# Designing a nanobody against a bacterial effector-binding domain

The target was a bacterial transcription activator effector binding domain-containing protein from the Terrabacteria group, possibly just one domain of it.

Target sequence: MEFEKYTKKSFVLLGMEGSVHGDPIIILKLWKYANLRHERIEQYIIRNEEGKIDGVWGAKSDFSYSFKPWENNHTEGIYLAGVECVEDAEPPRGWDKWIMPGYEYIKVECVEDDNLFNEMTFNEAMQYFDENSIEVIASVQEYTDLKTRKNYLLFPIKELKD

Starting nanobody: QVQLVETGGGSVQAGDSLTLSCAASERTSGVRIVGWYRQVPGKEREPVAALRRSDGSINYADSVEGRFTISRDNAKNTMYLRMSSLKPEDTAVYYCAAFRFSFSPDDYDYWGQGTQVTVSS

Predicted complex (target, then binder):
Amino acid sequence: MEFEKYTKKSFVLLGMEGSVHGDPIIILKLWKYANLRHERIEQYIIRNEEGKIDGVWGAKSDFSYSFKPWENNHTEGIYLAGVECVEDAEPPRGWDKWIMPGYEYIKVECVEDDNLFNEMTFNEAMQYFDENSIEVIASVQEYTDLKTRKNYLLFPIKELKD
Amino acid sequence: QVQLVETGGGSVQAGDSLTLSCAASERTSGVRIVGWYRQVPGKEREPVAALRRSDGSINYADSVEGRFTISRDNAKNTMYLRMSSLKPEDTAVYYCAAFRFSFSPDDYDYWGQGTQVTVSS
């Protein structure tokens, strides 16, 4: 398991948000709707030099939108299936805008082993952080790099002050 | 590309148990959620159970909660759906599915061919 420090200033996401109470099926619905409707936000999406989207975010906040860690052993909170957009993006009806705080993260690649159905990245990372007195101070974010198709977890460890 | 193969379907009586298997033939990068869906003729596929790979969390549809259980055999790259206390309304074609997230509908989901489960009263 490889850990990388990653610093990202405050940024904007547009996406489809919903409350999650321990049920990944809701997350599937949010991504389905985002995929069906994304042309409605195309003008706001930040794209690389090739005109492509670098990655997509499974963003998480607590129920008060304070970006505290998810409740009930990290199973309950608000999820947004989204993409990074320009700061002044105006969400169309049915889309939500989140302003993500700036954080220093530990970025962890989700290991793709021989078993498609086995994944322990979150639990292994949290165990390592506990054993090494590393405090995760806010909700853990999901990121997928669309160029490499690699999945990451981003663990906030320090809030940035602008 | 990932290939998913379901096995274990068949005909049983109400109250019986049955275990379905889903074997994956290779990996694909970016898979976030795997799970089981079912389809009754004339209706859309509906989710039965899902597992989020990042943390291992599992969810079941209300209609099967307490009766169906996902398990995995890491050595065999196989996911299982153990179905107990089967009812005639559980009769359906069951599909294994894998999902990766993108802003492109062409590259979102992978499905097996399905296995029939028939529950007689």
């Amino acid at each position: 398991m490889e850990f990388e420090k990653y610093t990202k200033k405050s940024f904007v996401l547009l996406g489809m948000e919903g409350s999650v109470h321990g049920d990944p099926i809701i997350i599937l619905k949010l991504w389905k709707y985002a995929n069906l409707r994304h042309e409605r936000i195309e003008q706001y999406i930040i794209r690389n030099e090739e005109g492509k989207i670098d990655g997509v975010w499974g963003a998480k906040s607590d129920f008060s939108y304070s970006f505290k860690p998810w409740e009930n052993n990290h199973t309950e909170g608000i999820y947004l299936a989204g993409v990074e957009c320009v700061e002044d993006a105006e969400p169309p009806r049915g889309w939500d805008k989140w302003i993500m705080p700036g954080y220093e993260y530990i970025k962890v690649e989700c290991v793709e082993d021989d078993n498609l159905f086995n994944e322990m990245t979150f639990n292994e990372a949290m165990q390592y952080f506990d054993e090494n007195s590393i405090e995760v101070i806010a909700s853990v974010q999901e990121y997928t790099d669309l160029k490499t198709r690699k999945n990451y977890l981003l663990f906030p460890i320090k809030e940035l002050k602008d | 590309q990932v290939q998913l193969v379901e096995t274990g379907g068949g005909s049983v009586q109400a109250g019986d148990s049955l275990t379905l298997s889903c074997a994956a033939s290779e990996r694909t990068s970016g898979v976030r959620i795997v799970g089981w869906y079912r389809q009754v003729p004339g209706k859309e596929r509906e989710p039965v159970a899902a597992l989020r790979r990042s943390d291992g969390s599992i969810n079941y549809a209300d209609s099967v909660e307490g009766r169906f259980t996902i398990s995995r055999d890491n050595a065999k790259n196989t996911m299982y759906l153990r179905m107990s206390s089967l009812k005639p309304e559980d009769t359906a074609v069951y599909y294994c599915a894998a999902f990766r997230f993108s802003f492109s509908p062409d590259d979102y989901d992978y499905w097996g061919q399905g296995t029939q489960v028939t529950v007689s009263s």

The site spanned the target's helical stretch from Pro24 to His38, the loop from Cys110 to Met120, and strand residues including Glu142 and Arg149. Numbering is sequential along each chain, not by an antibody scheme. All structures and binding outcomes here came from prediction rather than measurement. Each step made one change to the nanobody, in the best design so far.

## Hydrophobic contacts of CDR1 and CDR3

Step 1 was V34L in CDR1, where valine rested against the target's Phe117. The predicted effect was strongly negative. Leucine reached both Leu116 and Phe117, but the binder's Ala24 lost touch with Phe117, suggesting that the longer side chain disturbed a close fit.

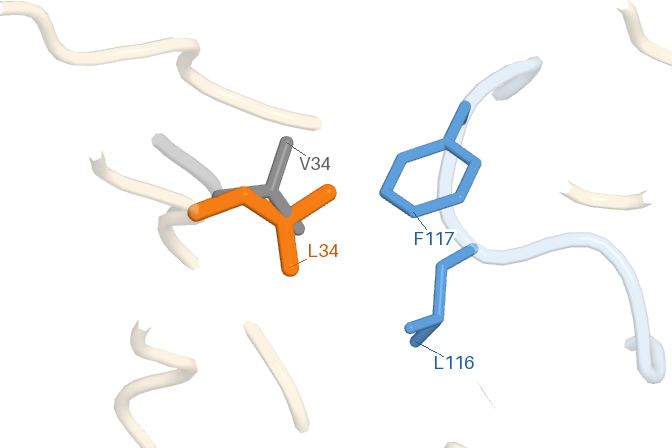
V34L beside target Leu116 and Phe117, with the old side chain gray, the new one orange and target residues blue. The close-ups each come from a single predicted structure, whose polar contacts are dashed; the text goes by what most predictions agree on, which may be fewer bonds.

Step 2, F99L, replaced a CDR3 ring lying against the target's Leu28. It came out far behind in the prediction. Leucine still met Leu28, but the binder's Tyr108 left the target's Trp31, so the ring may have supported the shape of CDR3.

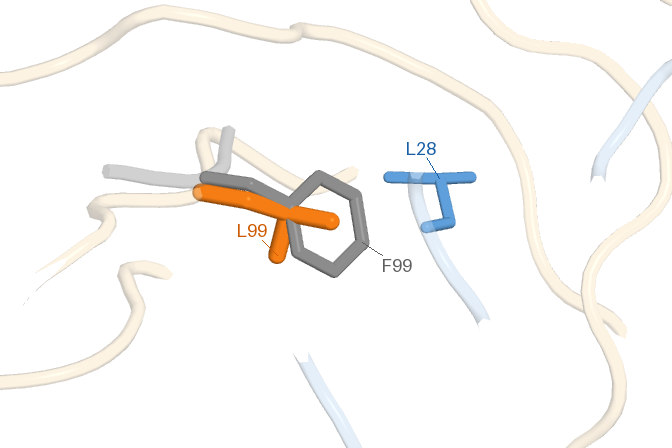
F99L with target Leu28.

## Polar contacts around the CDR loops

Step 3 introduced S104R at a CDR3 serine whose backbone hydrogen-bonded to the target's Asn35. Predicted binding was essentially unchanged. The bond, which needs no particular side chain, survived, and the new positive charge near the target's Arg149 appeared to be tolerated.

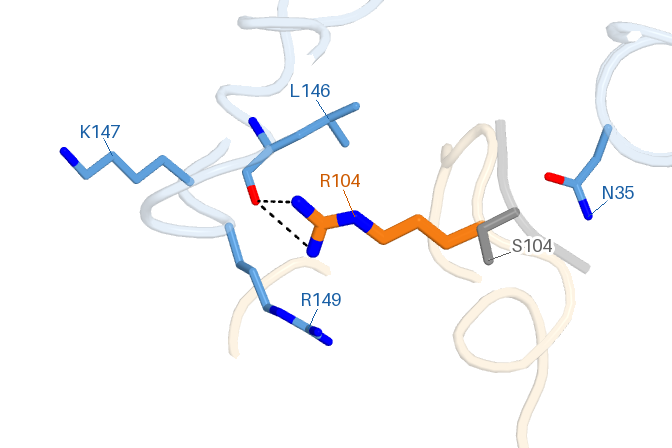
S104R with target Asn35, Leu146, Lys147 and Arg149.

In step 4, R53D reversed a CDR2 charge. Arginine had formed a salt bridge with the target's Glu112, leaned on Leu116 and hydrogen-bonded to the backbones of Leu116 and Asn118. The variant was a far poorer predicted binder. Its placement was too uncertain to assign contacts, but aspartate probably lacked the reach of arginine and was repelled by this acidic loop.

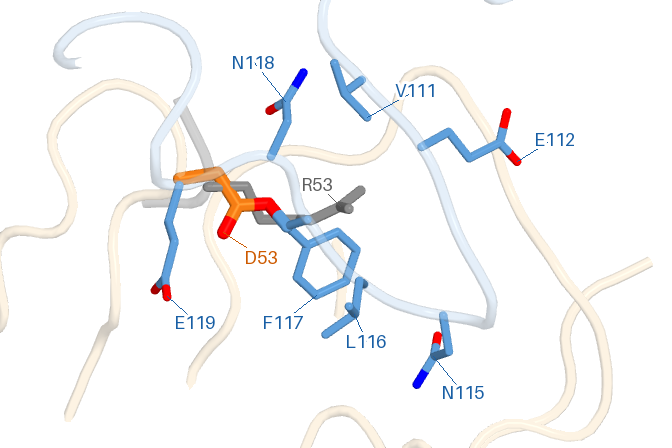
R53D with target Glu112, Leu116, Asn118 and Glu119.

Step 5, R27K, changed a CDR1 arginine that paired with the target's Asp114 and bonded to the backbone of Asp113. The prediction stayed about level. Lysine touched Asp114 but made neither polar interaction, suggesting that they contributed little.

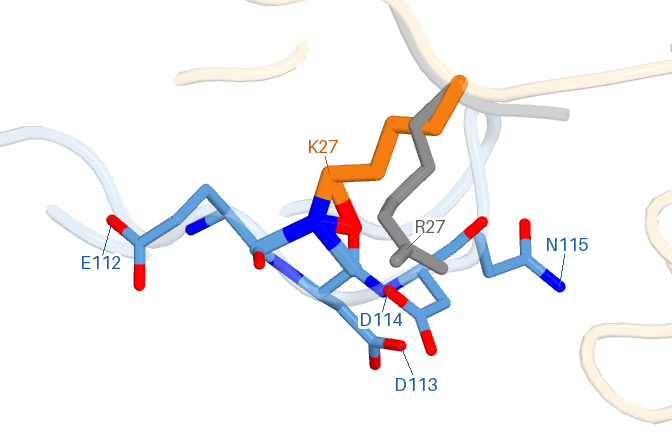
R27K with target residues Glu112 through Asn115.

Step 6 was S54K in CDR2. Serine touched the target's Leu153, hydrogen-bonded to Glu142 and shared a backbone bond with Phe122. The change was predicted to weaken binding. Lysine kept the backbone bond but lost the Glu142 and Leu153 contacts, and probably suffered from lying near the target's positively charged Lys60.

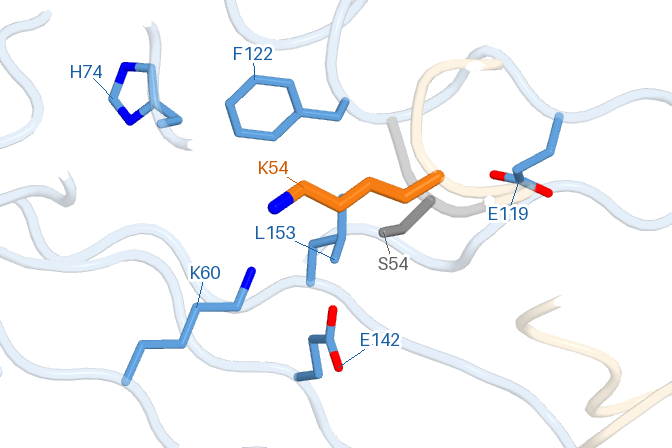
S54K with target Lys60, Phe122, Glu142 and Leu153.

Step 7, R53V, returned to the arginine that engaged the target's Glu112, Leu116 and Asn118. It came out behind in the prediction. Valine only grazed Leu116, Asn118 and Glu119. Together with the aspartate result, this suggested that the position needed length and positive charge, with a neutral residue costing less than an acidic one.

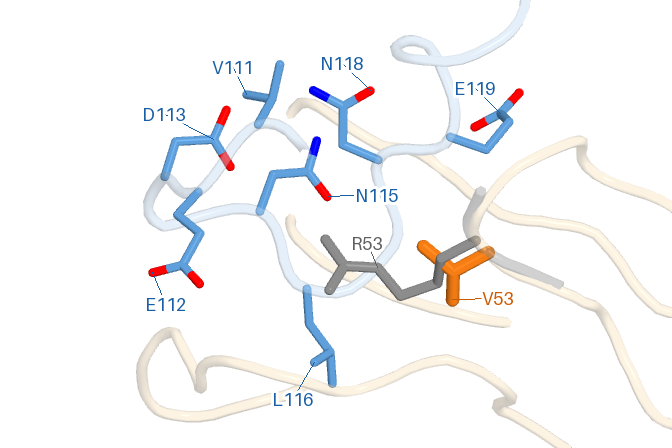
R53V with target Glu112, Leu116, Asn118 and Glu119.

In step 8, D107P replaced the CDR3 aspartate that formed a salt bridge with the target's Arg149. The predicted effect was negative. Proline made no lasting contact. The binder's Asp106 took over the bridge, but its Ser104 and Tyr108 lost their holds on the helix, so proline may have distorted the loop.

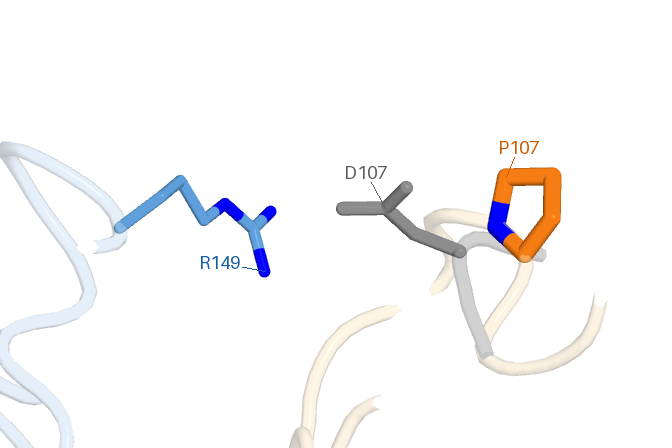
D107P with target Arg149.

Step 9, R52M, changed a CDR2 arginine that lay against the target's Ile27 and close to Lys60. It was predicted to strengthen binding and was carried forward. Methionine only brushed Ile27 and Glu142, while the binder's Ser54 and Asp55 gained hydrogen bonds involving the target's Thr121 and Asn123. Relief of the repulsion from Lys60 was the likely benefit.

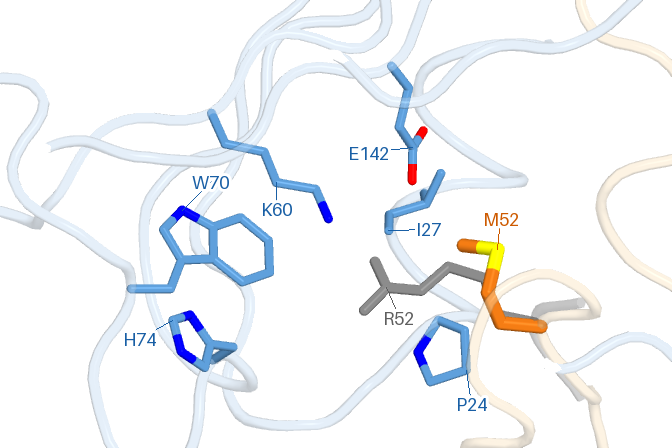
R52M with target Pro24, Ile27, Lys60 and Glu142.

## The CDR3 tip and the flank of CDR2

Step 10 was F101G, at a CDR3 phenylalanine seated against the target's Ile27 and Trp31. This came out far behind the best design so far in the prediction. Glycine made only faint contact, and the binder's Arg32 lost interactions with the target's Glu142, Tyr143 and Asn151. The ring probably both filled space and steadied its neighbors.

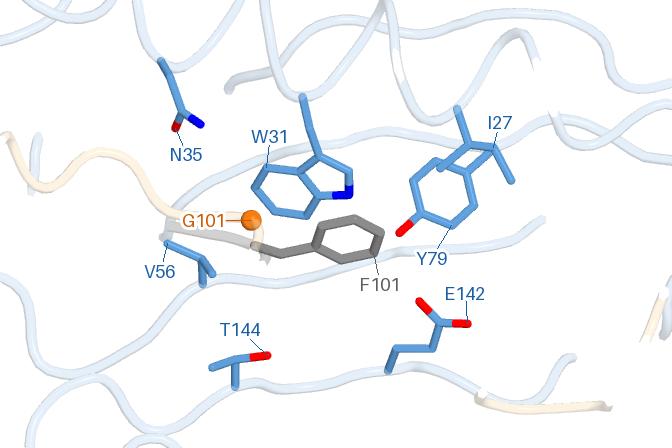
F101G with target Ile27, Trp31, Asn35 and Val56.

Step 11, D55V, changed a CDR2 aspartate that touched the target's Phe122 and bonded through its backbone to Asn123. The result was a poorer predicted binder. Valine still touched Phe122, but the Asn123 bond disappeared, as did that between binder Ser54 and target Thr121. A branched hydrophobic residue may have suited this turn poorly.

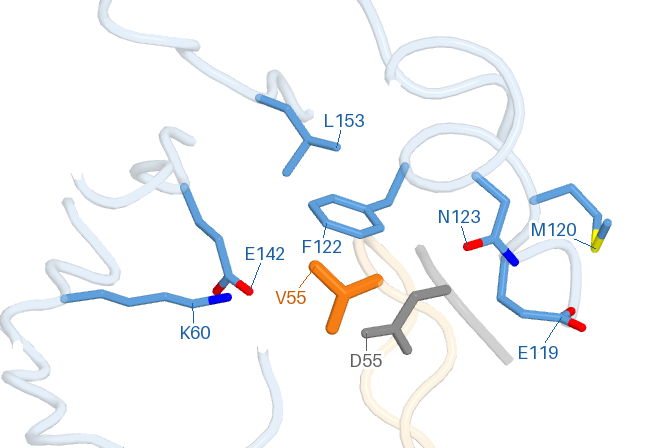
D55V with target Lys60, Phe122 and Asn123.

In step 12, A98F enlarged an alanine at the base of CDR3 that scarcely reached the target's Leu116. The change was predicted to weaken binding. The ring did settle against Leu116, while the binder's Asn74 lost the target's Asn118. As at position 34, extra bulk may have crowded this loop.

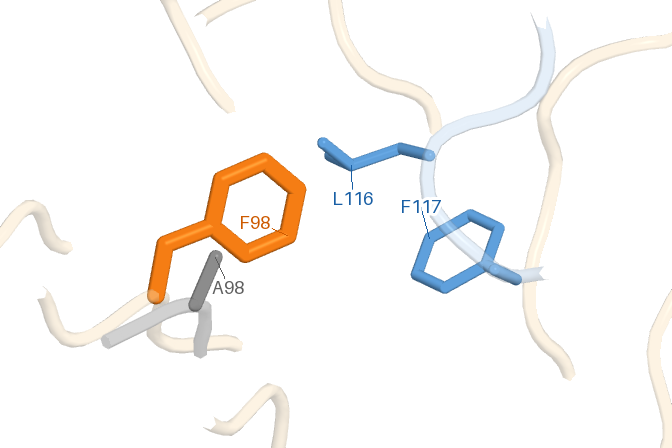
A98F with target Leu116 and Phe117.

Step 13 was F103Q. This CDR3 phenylalanine sat in a target pocket lined by Trp31, Ala34, His38, Val56, Gly82, Val83 and Trp95. The predicted effect was heavily negative. Glutamine left the pocket and touched only Leu146, probably because its polar amide was a poor match for that largely hydrophobic lining.

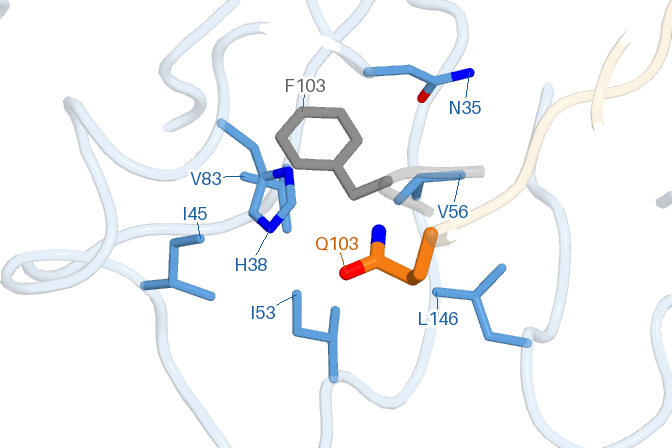
F103Q with target His38, Val56, Val83 and Leu146.

Step 14, F101Y, added a hydroxyl to the ring lying against the target's Ile27 and Trp31. It came out ahead in the prediction and was kept alongside R52M. Tyrosine preserved both contacts and hydrogen-bonded to the target's Tyr79 and Glu142. The hydroxyl apparently found polar partners without giving up the aromatic packing.

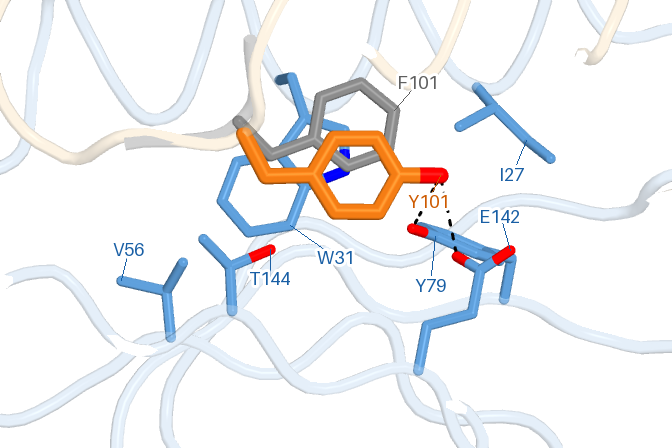
F101Y with target Ile27, Trp31, Tyr79 and Glu142.

Step 15, I58R, replaced a CDR2 isoleucine that only skimmed the target's Gly22 and Pro24. The variant was a better predicted binder and became the best design so far. Arginine's contact was equally faint, so its own interactions did not explain the gain. Elsewhere, binder Thr28 met target Leu116, and binder Asn59 and Lys76 gained hydrogen bonds to Ile25 and Asn115.

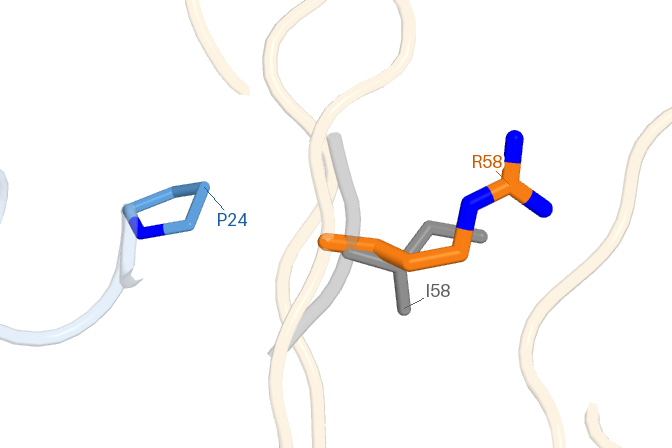
I58R with target Pro24.

Step 16 was Y101P. Tyrosine lay against the target's Ile27 and Trp31, with hydrogen bonds to Tyr79 and Glu142 and a backbone bond to Arg149. The change was predicted to weaken binding sharply. Proline retained only the Trp31 and Arg149 contacts, and the binder's Arg32 again lost Tyr143 and Asn151. Like glycine, proline apparently could not substitute for an aromatic ring.

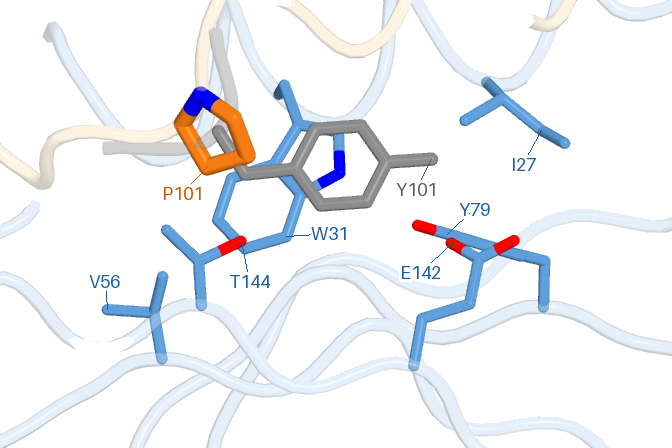
Y101P with target Ile27, Trp31, Tyr79 and Glu142.

## The assembled interface

The best design overall carried R52M+I58R+F101Y. It was a far better predicted binder than the starting nanobody, with a confidently modelled interface.

Final nanobody: QVQLVETGGGSVQAGDSLTLSCAASERTSGVRIVGWYRQVPGKEREPVAALMRSDGSRNYADSVEGRFTISRDNAKNTMYLRMSSLKPEDTAVYYCAAFRYSFSPDDYDYWGQGTQVTVSS

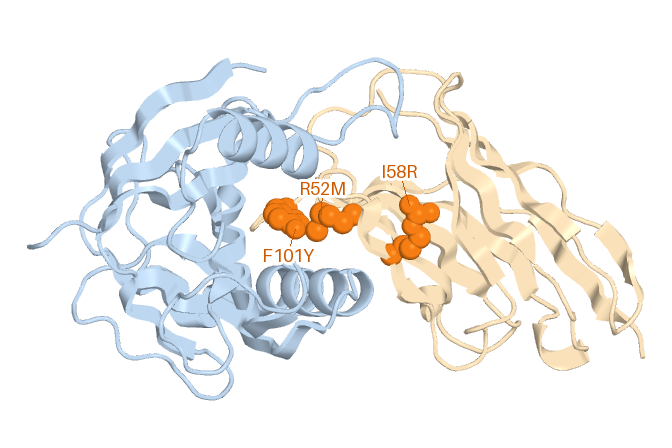
The final complex, with the target pale blue, the binder pale orange and the side chains that differ from the start as orange spheres.

The predictions favored aromatic side chains in the binder's CDR3: Phe99 against target Leu28, Phe103 in the pocket by Trp31 and Trp95, and Tyr101 reaching Tyr79 and Glu142. Beside the target's Leu116 and Phe117, they preferred the binder's compact Val34 and Ala98 to larger replacements.

Charge preferences were local. The binder did best in prediction with Arg53 facing the acidic loop, where it finally paired with Glu119, with small polar Ser54 and Asp55 beside target Phe122, and with neutral methionine at 52. Arginine was favored at 58 for unclear reasons, while positions 27 and 104 tolerated the changes tried. The predictions argued against positive charge near the target's Lys60, short side chains at binder position 53, proline at 101 or 107, and giving up any of these CDR3 rings.